# Designing a minibinder against a Helicobacter protein

The target is a Helicobacter protein, or one domain of it, labelled simply "Genome".

Target sequence: MPPVFKLDRSYMEFSAILEDGTQQNFRFYDLSDFQSKRLFELSANQGLQGASARMQLEYETIESNLICLNEDAQKAQEYKQEFLNIMQENGKTMDFVSFVQEELAALRAQKKPNLKRS

Starting binder sequence: SYEEQKAEAYRKIAAYRKDARGEPADYADVLEQHVDEASPAQIGMVLFPVIFSRLVLDHEIAKAEAAQ

Co-folded model of the target and the binder:
Amino acid sequence: MPPVFKLDRSYMEFSAILEDGTQQNFRFYDLSDFQSKRLFELSANQGLQGASARMQLEYETIESNLICLNEDAQKAQEYKQEFLNIMQENGKTMDFVSFVQEELAALRAQKKPNLKRS
Amino acid sequence: SYEEQKAEAYRKIAAYRKDARGEPADYADVLEQHVDEASPAQIGMVLFPVIFSRLVLDHEIAKAEAAQ
Repeated sequence: MPPVFKLDRSYMEFSAILEDGTQQNFRFYDLSDFQSKRLFELSANQGLQGASARMQLEYETIESNLICLNEDAQKAQEYKQEFLNIMQENGKTMDFVSFVQEELAALRAQKKPNLKRS
Repeated sequence: SYEEQKAEAYRKIAAYRKDARGEPADYADVLEQHVDEASPAQIGMVLFPVIFSRLVLDHEIAKAEAAQ
């Protein structure tokens, strides 16, 4: 049998209650190498006048890495956008990024029961 | 308040600088400059990238550890 190359990215999952009162499930994927490199490059090249452009890229990255797990694809897209809108309108974006960062870090700690030798 | 947000930003940058190595470490100076220059109207705009940069740093650390 040919070997399988894994293409998976790390992710975490969470629930949120939306405006209609329903609880929806979401997944946030960790950054890709491309996303990480792009964000560092933008910061390095633009100074404070580029802070708005970096923040826009950061919002786009959040949107790109978030999915709603609803079985209905149309509702999944609508609930994703509703979550993002509520997050931004309520000033919760920084709290959300901290939340996903902490959860991804915890999951990484679980994946490495033994340290690899250098 | 402006002063509280500025202090929070510096605390987070200090934590970032402590853990950062290589290319990510270069961004601590950029982040600090942005906080230094920020007006009261701007401080929220610069605090968000400070917080988001921790997610980026943790990705880079995890990648480096996996390569060892």

All structures and binding effects here are computed predictions, not measurements.

1. The first candidate makes four changes to the starting binder: Y16V, Y27H, V46F and F52K. Predicted affinity falls sharply, and no reliable pose emerges. In the starting design, binder F52 in helix 3 nestles among target L39, E58, T61, I62 and V97. Putting a charged lysine into that largely nonpolar pocket is a plausible cause, though the other changes may contribute. The starting design remains the incumbent.

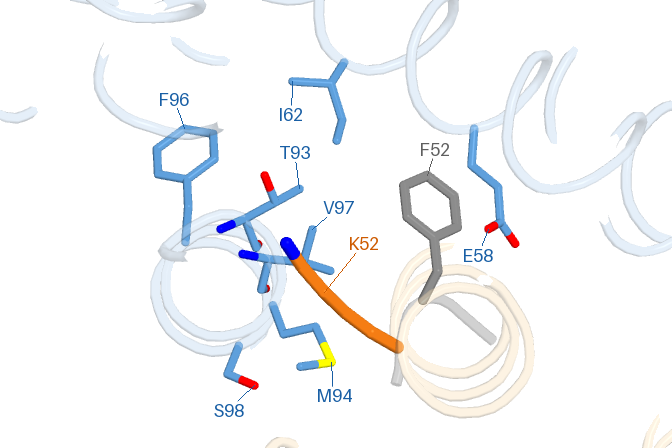
F52K, laid onto the earlier pose near target E58, I62 and V97, with the old side chain gray, the new one orange and target residues blue. In every panel, a dashed line is a polar contact in that particular model; the text goes by what most predictions agree on, which may be fewer bonds.

2. The next candidate carries E60F alone, and predicted binding is weaker. Binder E60, in helix 3, hydrogen-bonds to target S36 and rests against target F40. Phenylalanine cannot make that hydrogen bond, but the variant has no dependable pose, so the cause stays uncertain. The change is dropped.

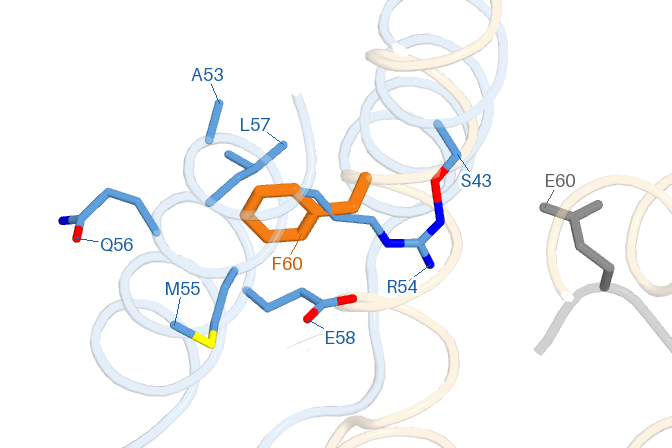
E60F laid onto the earlier pose, with target S43, R54, M55 and E58.

3. With P49N in helix 3, predicted affinity is much higher. The proline only grazes target R54 and E58, whereas the asparagine hydrogen-bonds to the backbone of target A51. Binder H34 also gains contact with target A51, and binder F52 with target L31, while binder D58 loses some contact with target Q101. The new bond probably helps, and removing proline may also let the helix settle more favorably. This candidate becomes the incumbent.

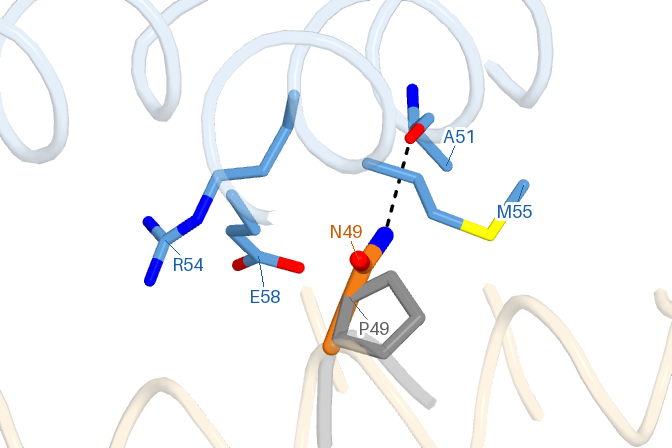
P49N beside target A51, R54, M55 and E58.

4. Pairing F48R with N49G in helix 3 makes predicted binding far weaker. Binder F48 spreads across target M55, E58, Y59, T93, M94 and V97. Arginine forms a salt bridge with target E58 and bonds to the backbone of target M55, but leaves target Y59 and V97. Glycine, meanwhile, gives up the bond to target A51. The new polar contacts seem poor compensation for these losses, and neither change is kept.

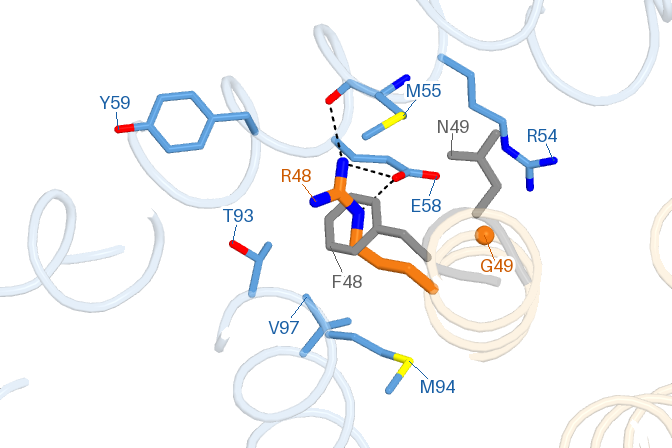
F48R and N49G among target R54, M55, E58, Y59, M94 and V97.

5. This candidate combines H34D, I51V, S53Y and H59Y, and predicted affinity is about the same. Binder D34 trades contacts with target G47 and A51 for a salt bridge to target R54, while binder V51 no longer reaches target S98. Binder Y53 lies against target L39, S43 and R54, and binder Y59 extends to target S36. Gains and losses may cancel, or each may matter little. The incumbent stays.

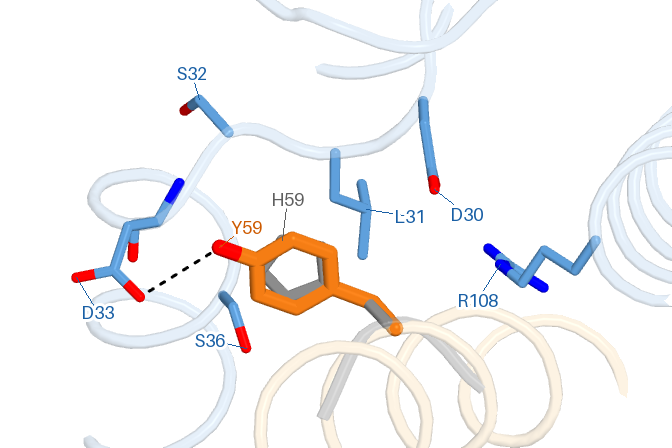
H59Y with target L31, S32, D33 and S36.

6. H34S and I51T together raise predicted affinity. In helix 2, serine gives up histidine's contacts with target G47 and A51 and hydrogen-bonds to the backbone of target L48. In helix 3, threonine keeps target M94 and V97 but loses target S98. Binder N49 also switches its hydrogen bond from target A51 to target E58. The smaller side chains may allow a better fit, though neither can be credited separately. Both are carried forward.

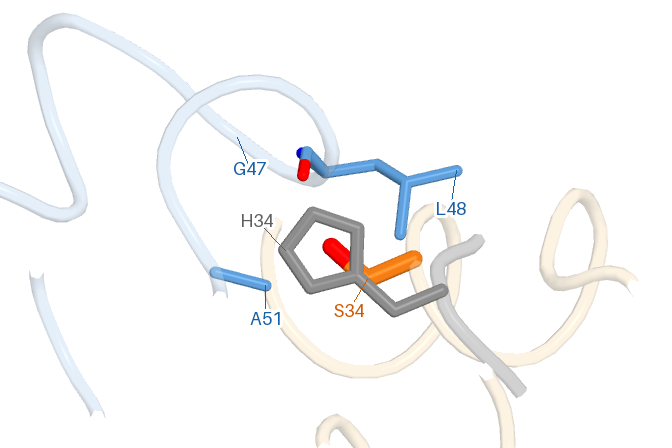
H34S next to target G47, L48 and A51.

7. A38L changes the loop between helices 2 and 3, and predicted affinity drops steeply. Leucine presses against target L48, which alanine only brushes. However, binder S34 loses its bond to that residue's backbone, binder Q42 loses contact with it, and binder Y27 comes away from target F40. The added bulk appears to displace useful neighbors, so alanine stays.

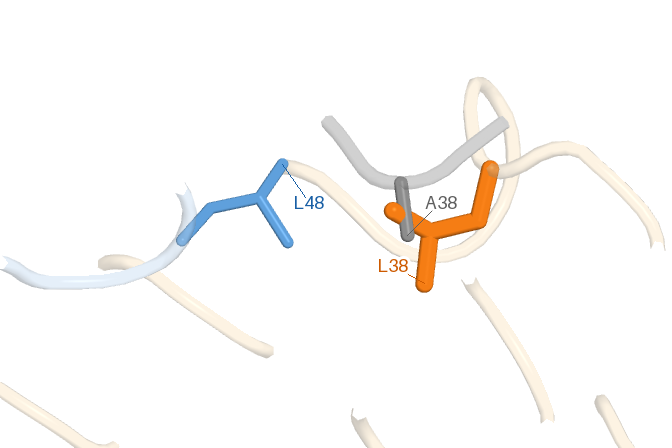
A38L beside target L48.

8. For F52Y with R54L, both in helix 3, predicted binding is much weaker. Binder position 54 touches target Q101 with either side chain. Tyrosine stays in the pocket of binder F52 but loses target L31 and T61, and binder S34 lets go of target L48. The extra hydroxyl may fit poorly in these nonpolar surroundings, although R54L could share the cost. Both changes are discarded.

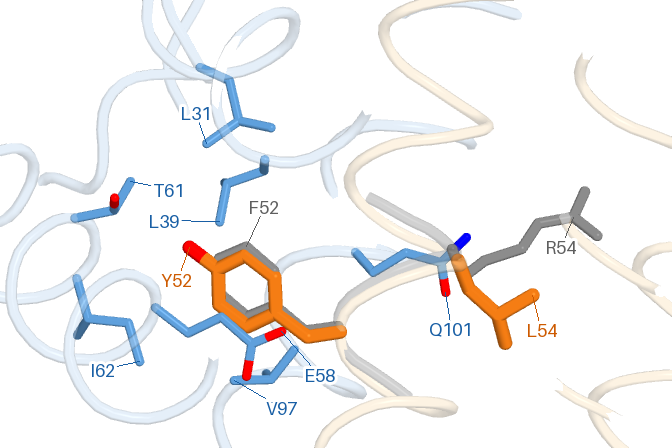
F52Y and R54L with target L31, L39, T61, I62, V97 and Q101.

9. E60F is tried on the present incumbent, and predicted affinity is essentially unchanged. Phenylalanine replaces the hydrogen bond to target S36 with contacts along target S36 and F40, while binder H59 loses its hold on target L31. The exchange looks even, and it is not adopted. The same change was unfavorable in the starting design, so its effect depends on the rest of the binder.

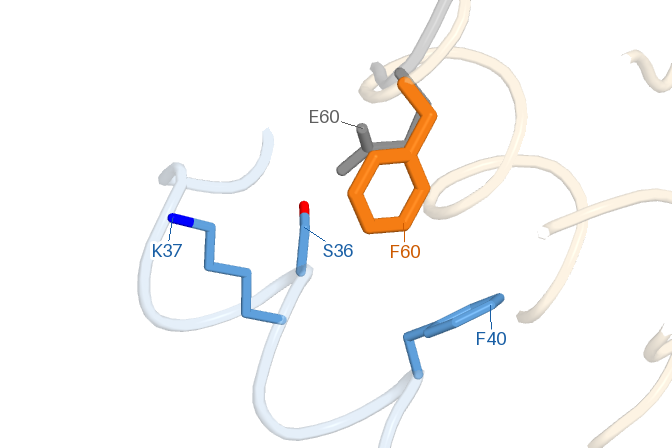
E60F alongside target S36, K37 and F40.

10. With N49L, predicted affinity falls. Leucine keeps contact with target A51 and R54 and adds target M55, but cannot hydrogen-bond to target E58. Binder S34 and M45 also lose contact with target L48 and S52, respectively. This position seems better served by a compact polar group than by extra hydrophobic surface, and asparagine is retained.

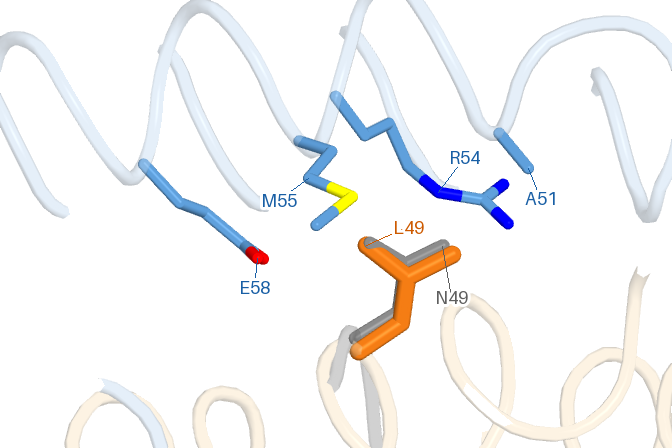
N49L among target A51, R54, M55 and E58.

11. The loop change A41E leaves predicted binding about where it was. Neither alanine nor glutamate makes a lasting contact with the target, which probably explains why the added charge matters so little. The incumbent is unchanged.

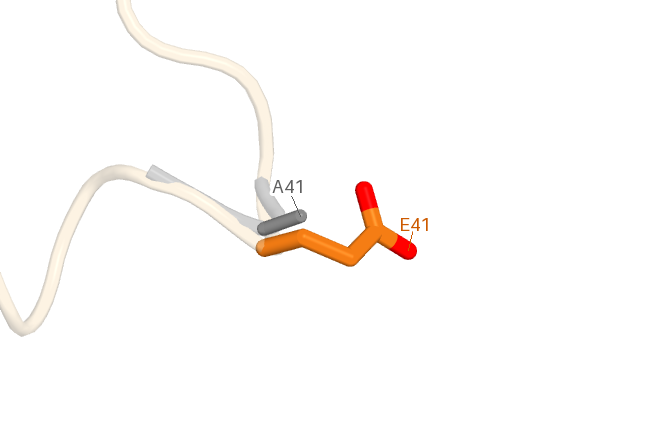
A41E, with no target residue close enough to be drawn.

12. A candidate with Y16L, F48Y, F52S and E60N has far lower predicted affinity and no trustworthy pose. Binder Y16, in helix 1, has no steady target contact to lose, and binder E60 bonds to target S36. Binder F48 and F52 have much more at stake, since both sit deep in the interface. Serine at 52 would leave the pocket largely empty, a likely but unproven cause. None is kept.

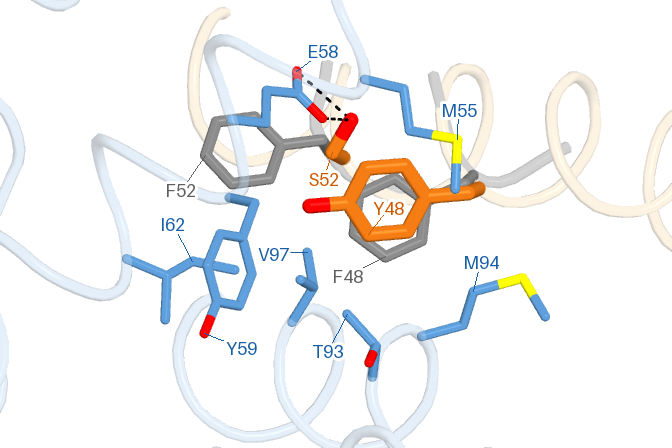
F48Y and F52S near target M55, Y59, I62, M94 and V97.

13. E37Q, Q42E, D58R and K63F together weaken predicted binding greatly. Binder positions 37 and 42 keep their contacts with target L48. Arginine at 58 exchanges a hydrogen bond to target Q101 for a salt bridge with target D33, while phenylalanine at 63 abandons its own bridge to that aspartate. Binder V56 and H59 lose target L31, and binder S34 loses some contact with target L48. Relocating the bridge may disturb the fit, and the incumbent stands.

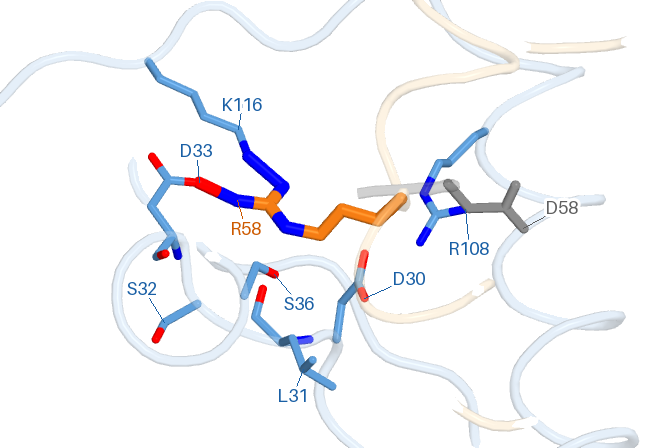
D58R with target L31, S32, D33 and R108.

14. With F52N, L55I, V56W and E60Q in helix 3, predicted affinity is far lower, and the binder cannot be placed with confidence. In the incumbent, binder F52, L55 and V56 form a nonpolar cluster around target L31. Asparagine would strip hydrophobic surface from it and tryptophan might crowd it, but the individual effects are unresolved. All four are dropped.

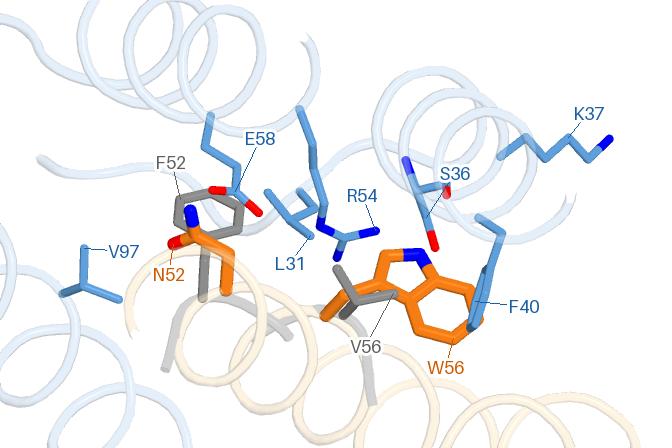
F52N and V56W, laid onto the earlier pose near target L31, F40 and V97.

15. This candidate brings together P24L, Y27F, A41E and E60F, and predicted binding is stronger. In helix 2, binder L24 just reaches target F40, while binder F27 keeps tyrosine's contacts with target F40, S43 and R54 without its hydrogen bonds. Binder F60 covers target S36, K37 and F40, and binder E41 stays clear of the target. Nonpolar side chains gathering around target F40 may explain the gain. Since A41E and E60F were each neutral on this incumbent, the helix 2 changes or the combination probably matter. All four pass into the new incumbent.

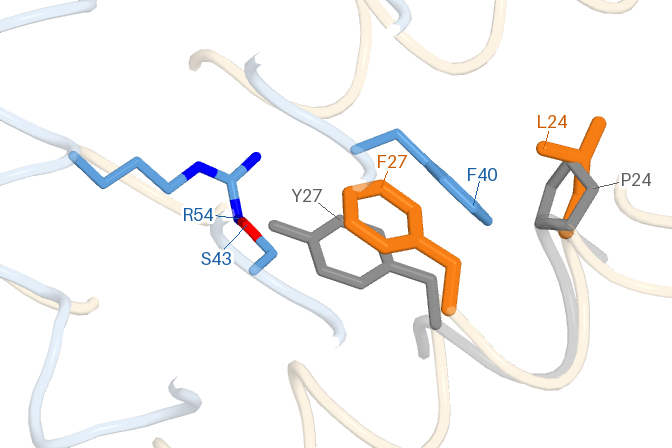
Y27F and P24L beside target F40, S43 and R54.

16. E23D, E37I, A38M and S53F send predicted affinity sharply down. Binder D23 gains contact with target F40, and binder I37 loses a faint one with target L48. Binder F53 touches target L39, S43, R54 and E58 but lacks serine's hydrogen bond to target R54. Like leucine before it, binder M38 leans on target L48 while binder S34 loses its backbone bond there. That repetition points to crowding at position 38, without clearing the other changes. None is adopted.

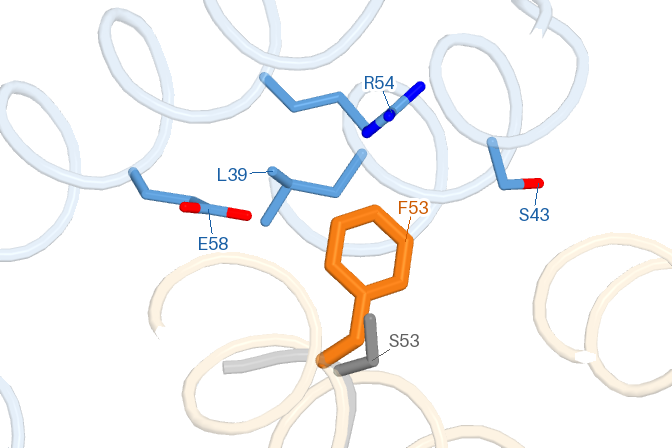
S53F among target L39, S43, R54 and E58.

17. Predicted affinity is lower when S34N is paired with N49H. Binder N34 still touches target L48 but no longer bonds to its backbone. Binder H49 hydrogen-bonds to target S43, R54 and E58, yet leaves target A51, and binder Q42 and M45 lose target L48 and S52, respectively. The larger side chains may unsettle this patch despite the added bonds, so the incumbent is kept.

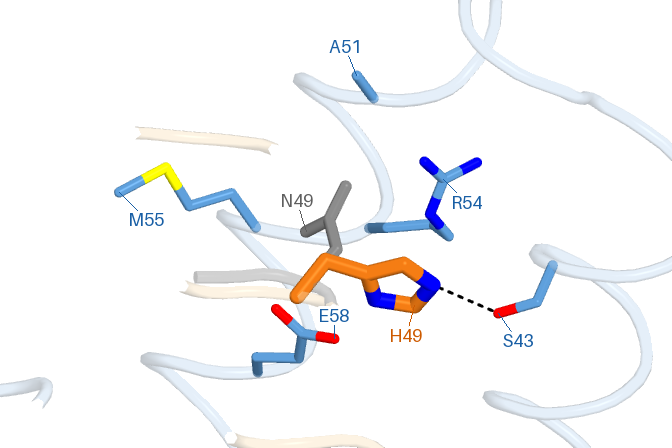
N49H with target S43, A51, R54 and E58.

18. H59Y alone, in helix 3, makes little difference to predicted binding. Tyrosine preserves histidine's hydrogen bond to target D33 and its contacts with target D33 and S36, adding a touch on target S32. Either polar ring appears adequate here, and histidine stays.

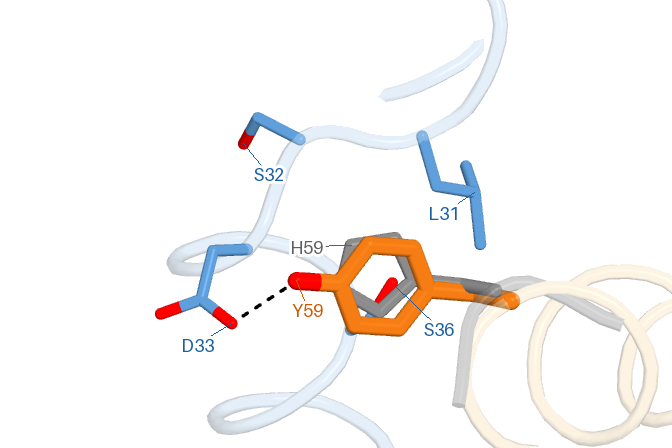
H59Y beside target L31, S32, D33 and S36.

The best design overall is candidate 15, which carries P24L, Y27F, H34S, A41E, P49N, I51T and E60F. Its predicted binding is much stronger than that of the starting design, and its interface is modelled with confidence.

Final binder sequence: SYEEQKAEAYRKIAAYRKDARGELADFADVLEQSVDEASPEQIGMVLFNVTFSRLVLDHFIAKAEAAQ

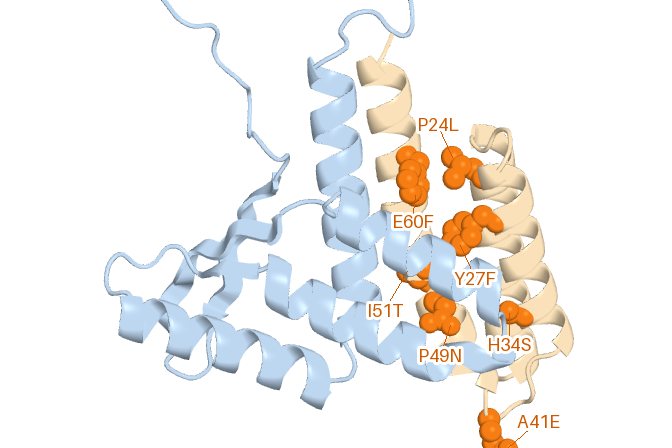
The final complex, with the target pale blue, the binder pale orange and the side chains that differ from the start as orange spheres.

For this target, the predictions favor a nonpolar core on binder helix 3. Binder F48 lies across target M55, Y59, M94 and V97, and binder F52 fills the pocket lined by target L31, L39, I62 and V97, with support from binder M45, L47, T51, L55 and V56. Every candidate replacing either phenylalanine has far lower predicted affinity, although each includes other changes. Binder F27 and F60 add aromatic cover around target F40.

Beside that core, the predictions favor compact polar residues: asparagine at binder position 49, bonding to target E58, and serine at 34, bonding to the backbone of target L48. Binder S53, D58 and H59 hydrogen-bond to target R54, Q101 and D33, respectively, and binder K63 and E65 form salt bridges with target D33 and K112. Position 59 also accepts tyrosine, and position 41 tolerates a negative charge.

The predictions argue against polar or charged replacements at binder positions 48 and 52, proline or leucine at 49, and bulk at 38. An added contact is of little use when it displaces the neighbors that already fit.